A binder for this site has to settle against aromatic rings, exposed loop backbone and charged side chains all at once, covering greasy surface without stranding polar groups. The target is a DSBA-like thioredoxin domain-containing protein from Pseudomonadota.

Target sequence: MKLHYFYDPLCGWCYAAAPLANAAAEMLPLQLHGGGLMSGRVIDAQFRDYVLPHDARIARLSKQIFGDAYKDGLLKQVGTVLDSAPPITAVLTAEQLDGRGLAMLAQLQKAHYVDGKKVSQRAVLFSLAAQAGYDVERFNAVFDTLAGSGCDKHIAQSRRLMAQYQASGFPTFLLEKNGRFRQLDHHAFYGNPDAWRDALRQWL

Starting 72-residue minibinder: MLRKLVIEGYTLEEARYGKDDNEIISAQFRDPDGNSEWIWFWQNDPDPDPIDEKLKKFVKDQFRAELKRRKR

Co-folded model of the target and the binder:
Amino acid sequence: MKLHYFYDPLCGWCYAAAPLANAAAEMLPLQLHGGGLMSGRVIDAQFRDYVLPHDARIARLSKQIFGDAYKDGLLKQVGTVLDSAPPITAVLTAEQLDGRGLAMLAQLQKAHYVDGKKVSQRAVLFSLAAQAGYDVERFNAVFDTLAGSGCDKHIAQSRRLMAQYQASGFPTFLLEKNGRFRQLDHHAFYGNPDAWRDALRQWL
Amino acid sequence: MLRKLVIEGYTLEEARYGKDDNEIISAQFRDPDGNSEWIWFWQNDPDPDPIDEKLKKFVKDQFRAELKRRKR
């Protein structure tokens, strides 16, 4: 029995779902499927004006914190490029090294949405890995084996699985039990991880 | 790949694709009042704007047709 979590590090609703993903990982094996929401999206004033109201709605529903360094720092740094592949590669690297991909994802989401860090940049990712206690040289070596084509294959596989099970986007929770697959409707549980845990106990 | 699509007064200004142009990632529309509307094809919003869903479906249909033409 396993829960498949389809996510993107730069997806606001995946940040909303982070407490739900963490709670699920305490109860059953969680498999991470990075999906690639952003491909070279350049931050400009129109982008900032569009996302801020959506972020506010996410914050109200999920109780997740969006920091001033993100809202007034990162989002005002015109020309900054948002690309999901580098932070997905960091999650894959942490998972391969010691199975802590979800912890890396949580750290990346905090770095982006709270601290306004440029998590699409390798230097930032390696700094975050050091803060997490990884040997940076070893992290970098594994990261380099996964970057590019390895991450692209992972993303392509995530999207093939989503198409197979009619999952349309991120986040998606897909329960695998006794060879059967069922999407779990997590939407009612944003901001309510205890209710989510109770629901998981019933579904598992 | 997709160009000058217009639906209900919204004009497609930009589309972004995944690698090898096999998947559409996002689209930016201009509405009749000149405001931008971004469509994120891979983000699940629990309460999406109905116009965003219409635009998403329209673009998906056109993109699917274009992919079929490329394979012939």

All structures and binding changes here are computed from modelled interfaces, not measured. Each variant alters the incumbent, the best binder so far.

## Variant 1

Q: Binder Ile25 grazes target Gly36, Leu37 and Arg159, while Asp49 has no lasting contact. Are leucine in place of Ile25 and proline in place of Asp49 likely to hurt the interaction?

A: Yes, they are predicted to hurt it. No reliable pose emerges. Proline may restrict the loop, but the replacements cannot be judged separately.

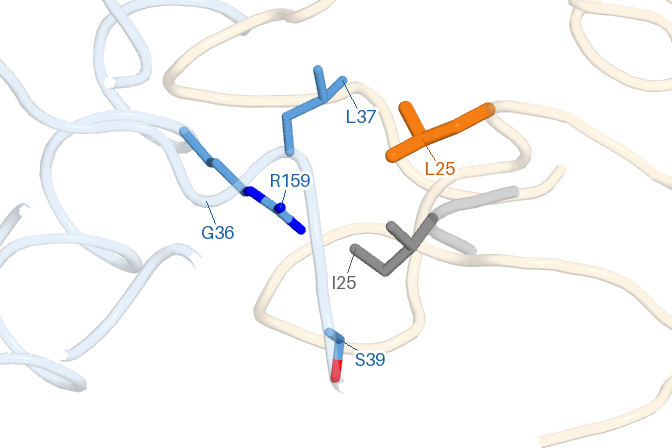
Leucine in place of Ile25, overlaid on the earlier pose near target Gly36, Leu37 and Arg159, with the old side chain gray, the new orange and the target's residues blue. In every panel, a dashed line is a polar contact in that particular model; the description keeps to bonds found in a majority of the models.

## Variant 2

Q: Binder Glu23 forms a salt bridge with target Arg159. Gln43 rests on target Cys11 and Trp13 and hydrogen-bonds to Gly12's backbone. With glutamine in place of Glu23 and methionine in place of Gln43, is modelled binding tighter or looser?

A: Much looser, with no trustworthy pose. Losing the charge, the hydrogen-bonding amide or both could be responsible.

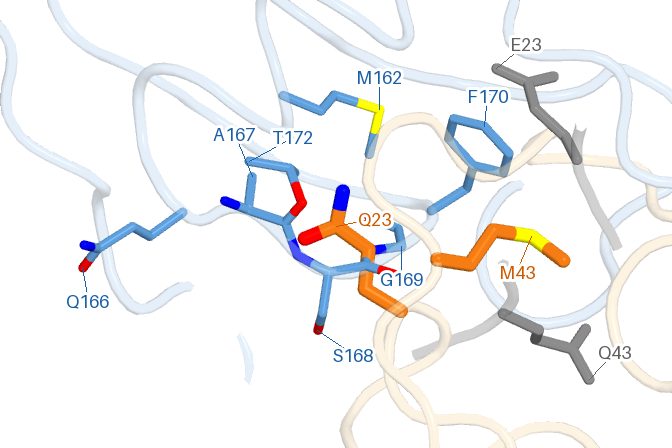
Methionine in place of Gln43 and glutamine in place of Glu23, overlaid on the earlier pose, with target Met162, Ser168 and Phe170.

## Variant 3

Q: Binder Ser36 brushes target Gln46 and Tyr50, and Asn44 hydrogen-bonds along the target's Ser168–Thr172 stretch. Do phenylalanine in place of Ser36 and tryptophan in place of Asn44 gain or lose affinity?

A: Predicted affinity falls sharply, and the pose becomes uncertain. Tryptophan probably cannot fit asparagine's polar niche, though phenylalanine may share the blame.

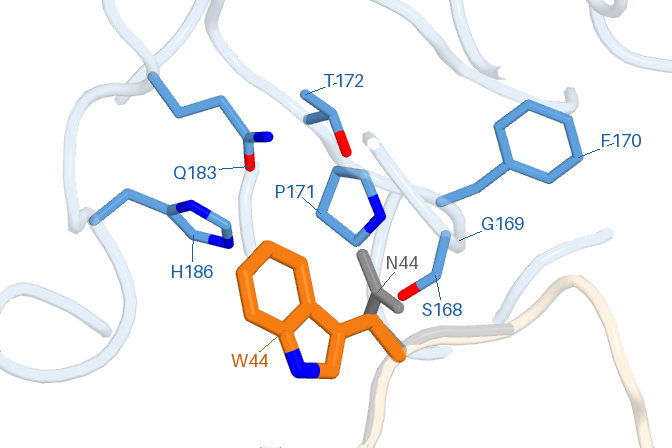
Tryptophan in place of Asn44, beside target Ser168 through Thr172.

## Variant 4

Q: Binder Arg16 lies near another positive charge, target Arg41. Is glutamine in place of Arg16 likely to hurt?

A: No, predicted binding stays about the same. Glutamine lies against Arg41, but removing the repulsion apparently gains little here. The incumbent keeps arginine.

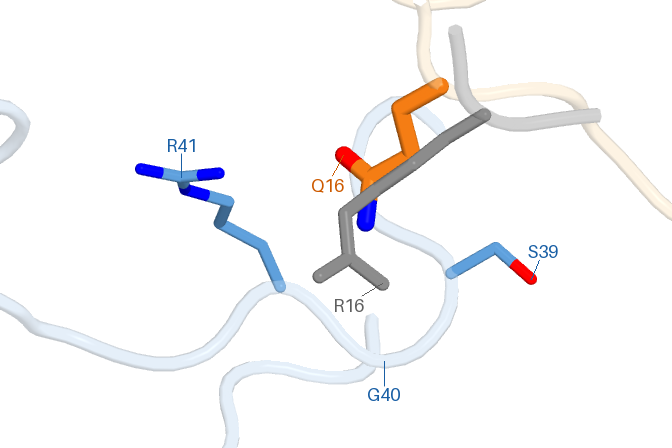
Glutamine in place of Arg16, near target Ser39, Gly40 and Arg41.

## Variant 5

Q: Binder Gly18 sits in a loop without steady target contact. Does serine in place of Gly18 tighten or loosen binding?

A: It tightens predicted binding, making this the incumbent. Serine has no steady contact either, and binder Glu23 loses its salt bridge to target Arg159, so contacts do not explain the gain. Serine may steady the loop.

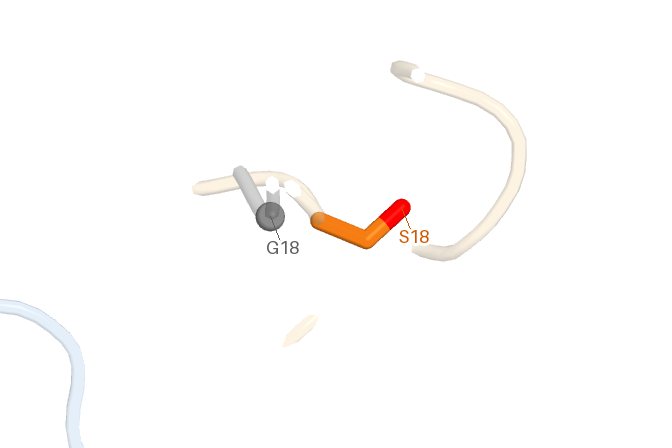
Serine in place of Gly18, with no target residue close enough to draw.

## Variant 6

Q: Binder Asp47 just reaches target Arg57, and Asp52, in a helix, skims target Tyr50. Do asparagine in place of Asp47 and glutamate in place of Asp52 gain or lose affinity?

A: They lose a great deal of predicted affinity, leaving no dependable pose. Removing a negative charge near Arg57 may matter, but such light contacts hardly explain the drop.

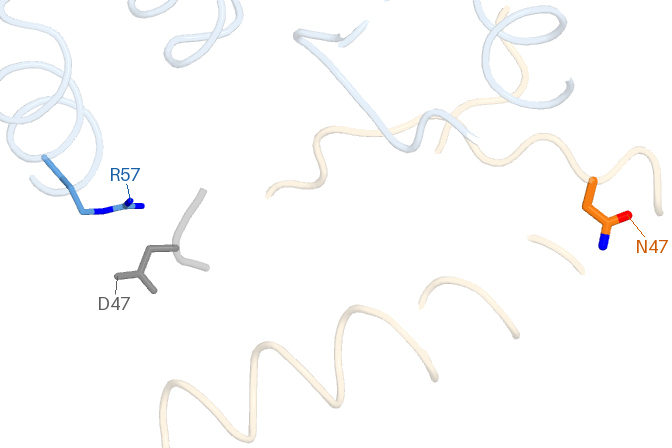
Asparagine in place of Asp47, overlaid on the earlier pose beside target Arg57.

## Variant 7

Q: Binder Ile25 still grazes target Gly36, Leu37 and Arg159, while Trp40, on a strand, lies against target Met38, Arg41 and Phe47. Are leucine in place of Ile25 and leucine in place of Trp40 likely to hurt?

A: No, they are predicted to help, and both enter the incumbent. Leu40 nestles against target Leu37 and Tyr50, while Leu25 lightly touches the target's Gly36–Ser39 loop and Arg159. A smaller hydrophobic residue at 40 may seat the strand better, though neither replacement is tested alone.

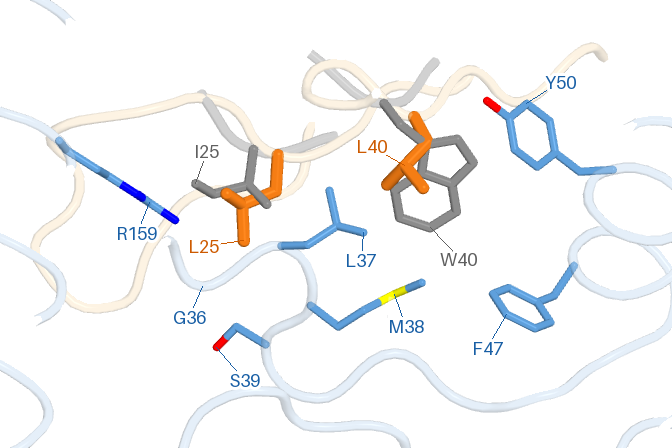
Leucine in place of both Trp40 and Ile25, with target Leu37, Met38, Phe47 and Tyr50.

## Variant 8

Q: Binder Arg16 now hydrogen-bonds to the backbone of target Gly40. Does glutamine in place of Arg16 bind more tightly or more loosely than this incumbent?

A: More tightly in the model, so it is carried forward. Glutamine makes no steady contact. Shedding positive charge near target Arg41 may help, but the same replacement was neutral earlier, so any benefit seems to depend on its surroundings.

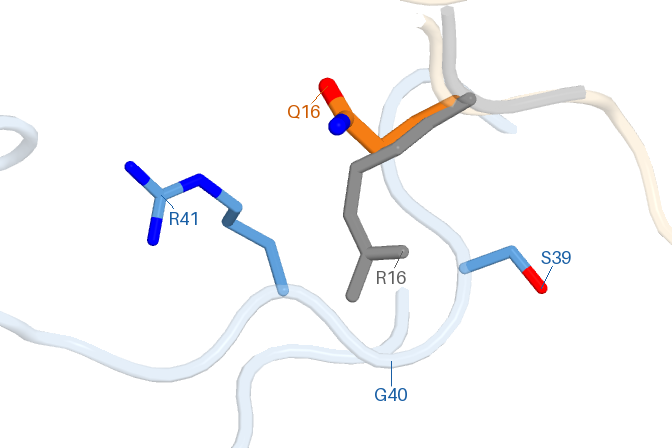
Glutamine in place of Arg16, beside target Ser39, Gly40 and Arg41.

## Variant 9

Q: Binder Tyr17 brushes target Ser39. Gln43 rests on target Cys11 and Trp13, hydrogen-bonding to Gly12's backbone and Tyr50. Do phenylalanine in place of Tyr17 and phenylalanine in place of Gln43 gain or lose affinity?

A: They lose predicted affinity. Phe17 still brushes Ser39, and Phe43 contacts target Cys11, Trp13, Tyr50 and His54 without hydrogen bonds. Extra packing may not repay those bonds, although the lost Tyr17 hydroxyl could also matter.

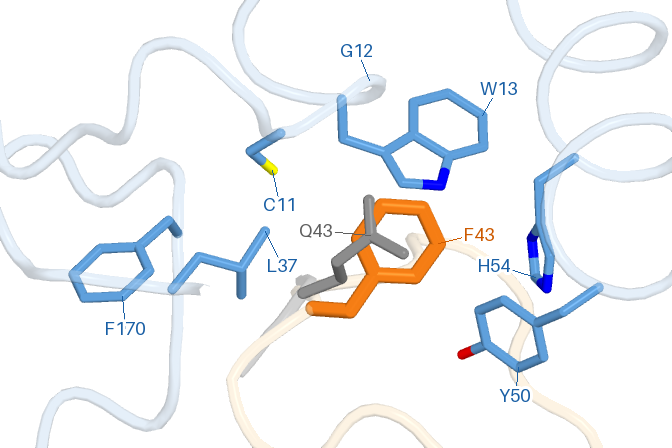
Phenylalanine in place of Gln43, among target Cys11, Gly12, Trp13, Tyr50 and His54.

## Variant 10

Q: Binder Ile39 skims target Tyr50, and Asp49 has no lasting partner. Are valine in place of Ile39 and proline in place of Asp49 likely to hurt?

A: Yes, predicted binding weakens. Neither new residue holds a contact, and binder Trp38 and Leu40 slip off target Gln46 and Tyr50, respectively. Proline at 49 again accompanies a loss, but is never isolated.

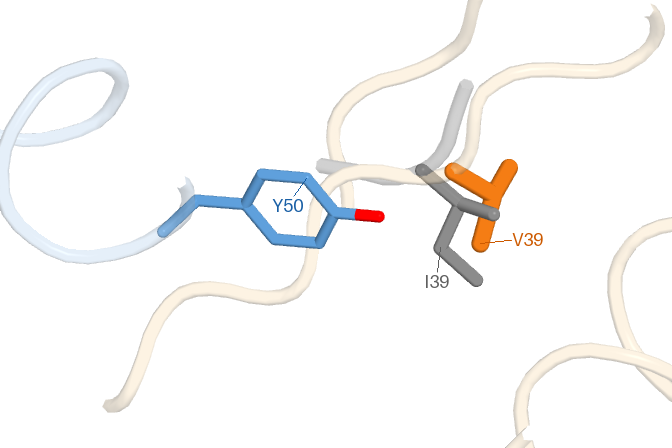
Valine in place of Ile39, near target Tyr50.

## Variant 11

Q: Binder Asp20, in a loop, grazes target Ala156. Does tyrosine in place of Asp20 tighten or loosen binding?

A: Neither; modelled binding is about equal, and the incumbent stands. Tyrosine hydrogen-bonds to target Asp152 and lies along Ile155, Ala156 and Arg159. However, binder Lys19, Glu23 and Leu25 lose packing, so gains and losses may cancel.

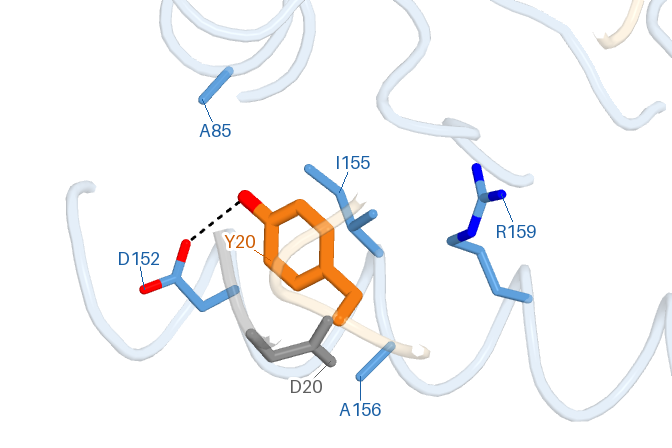
Tyrosine in place of Asp20, beside target Asp152, Ile155, Ala156 and Arg159.

## Variant 12

Q: Binder Ser36 now hydrogen-bonds to target Gln46. Does lysine in place of Ser36 gain or lose affinity?

A: It loses predicted affinity. Lysine only skims Gln46 and the hydrogen bond disappears, suggesting that a short polar side chain suits this strand position.

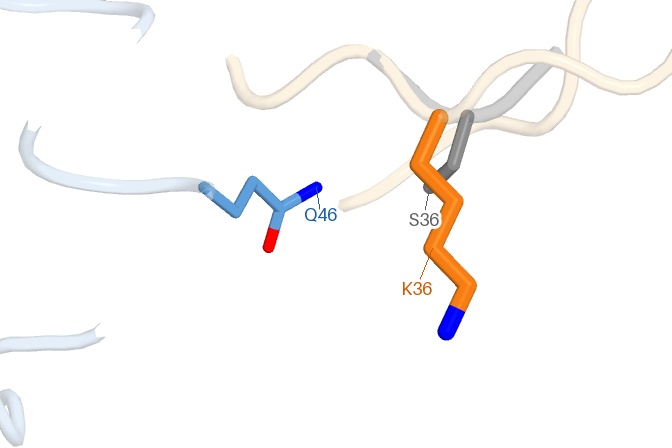
Lysine in place of Ser36, next to target Gln46.

## Variant 13

Q: Binder Tyr17 brushes target Ser39, and Leu25 now rests on target Met38. Are phenylalanine in place of Tyr17 and isoleucine in place of Leu25 likely to hurt?

A: Yes, the model expects weaker binding. Phe17 has no steady contact, and Ile25 gives up Met38, merely grazing target Gly36, Leu37 and Arg159. Leucine's branching may fit better, but Phe17 also featured in an earlier loss.

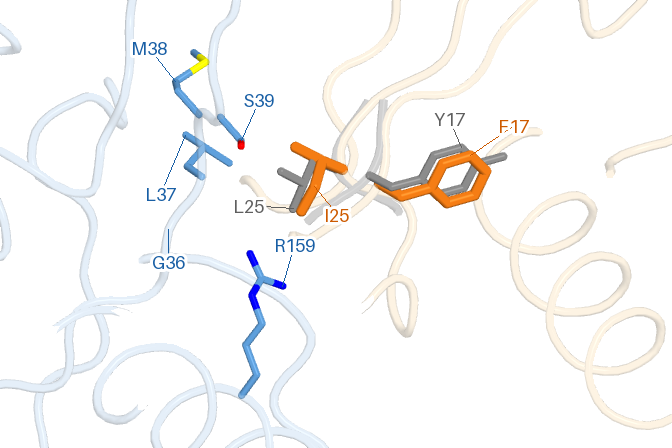
Isoleucine in place of Leu25 and phenylalanine in place of Tyr17, with target Gly36 through Ser39 and Arg159.

## Variant 14

Q: Binder Trp42 covers target Met162, Ser168 and Phe170, and its backbone hydrogen-bonds to Phe170's. Does glutamine in place of Trp42 tighten or loosen binding?

A: Neither; predicted binding is similar, so tryptophan stays. Glutamine keeps the backbone bond and packing with Phe170 and hydrogen-bonds to target Arg159, which also forms a salt bridge with binder Glu23. Polar contacts may compensate for the missing ring.

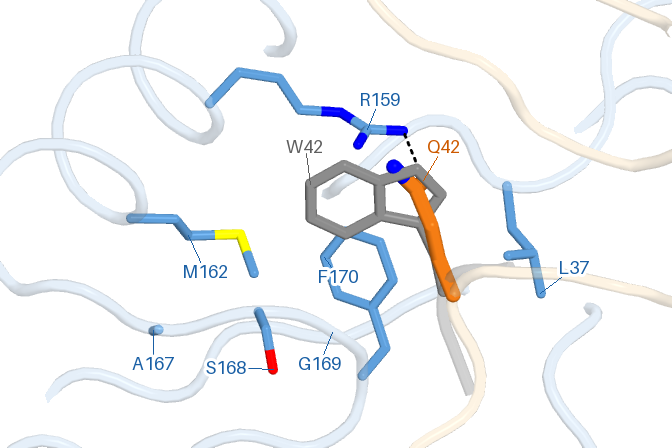
Glutamine in place of Trp42, with target Arg159, Met162, Ser168 and Phe170.

## Variant 15

Q: Binder Trp38 lies against target Arg41, Gln46, Phe47 and Tyr50, while Gln43 contacts target Cys11, Gly12, Trp13 and Tyr50. Do phenylalanine in place of Trp38 and histidine in place of Gln43 gain or lose affinity?

A: They lose affinity in the prediction. Phe38 misses Gln46. His43 hydrogen-bonds to Trp13 and Tyr50 but lets go of Cys11 and Gly12, and binder Asn44 loses its bonds to target Gly169 and Thr172. The smaller ring at 38, a disturbed loop or both may be responsible.

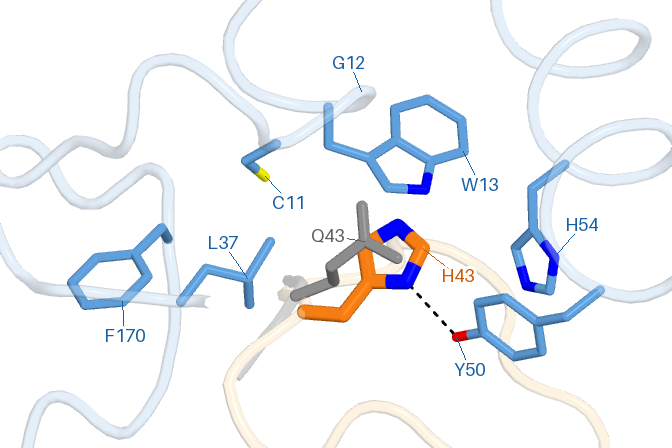
Histidine in place of Gln43, among target Cys11, Gly12, Trp13, Tyr50 and His54.

## The final design

Variant 8 is the best overall, with a confidently modelled interface and far better predicted binding than the start. It carries glutamine in place of Arg16, serine in place of Gly18, and leucine in place of both Ile25 and Trp40.

Final sequence: MLRKLVIEGYTLEEAQYSKDDNEILSAQFRDPDGNSEWILFWQNDPDPDPIDEKLKKFVKDQFRAELKRRKR

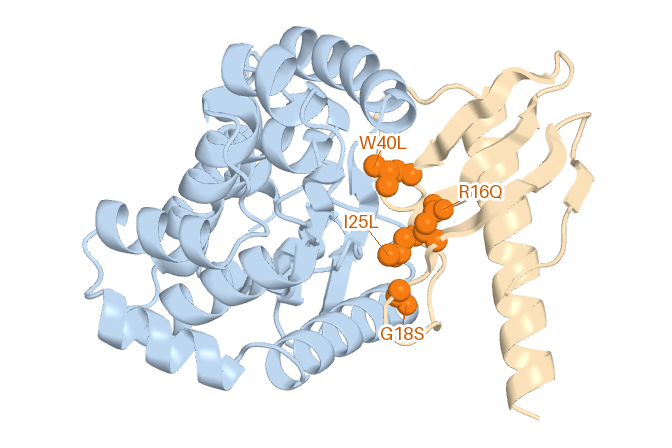
The final complex, with the target pale blue, the binder pale orange and side chains that differ from the start as orange spheres.

## What this target wants

The predictions favor keeping the binder's loop at 42–47. Gln43 supplies an amide for target Gly12 and Tyr50, and compact Asn44 bonds to target Gly169 through Thr172. Asp45 and Asp47 meet target Arg57, while Pro46 rests on target Trp13, His187 and Tyr190. Position 42 pairs with target Phe170's backbone and accepts tryptophan or glutamine.

On the binder's strands, the models favor a large aromatic at 38 against target Phe47 and Tyr50, leucines at 25 and 40 beside target Leu37 and Met38, and a small hydrogen-bonding residue at 36. Serine at 18 and neutral glutamine at 16 also score well without steady contacts.

The predictions argue against lysine at 36. More tentatively, since these were tested only in pairs, they discourage replacing Gln43, adding bulk at 44, neutralizing Asp47, and placing proline at 49 or phenylalanine at 17.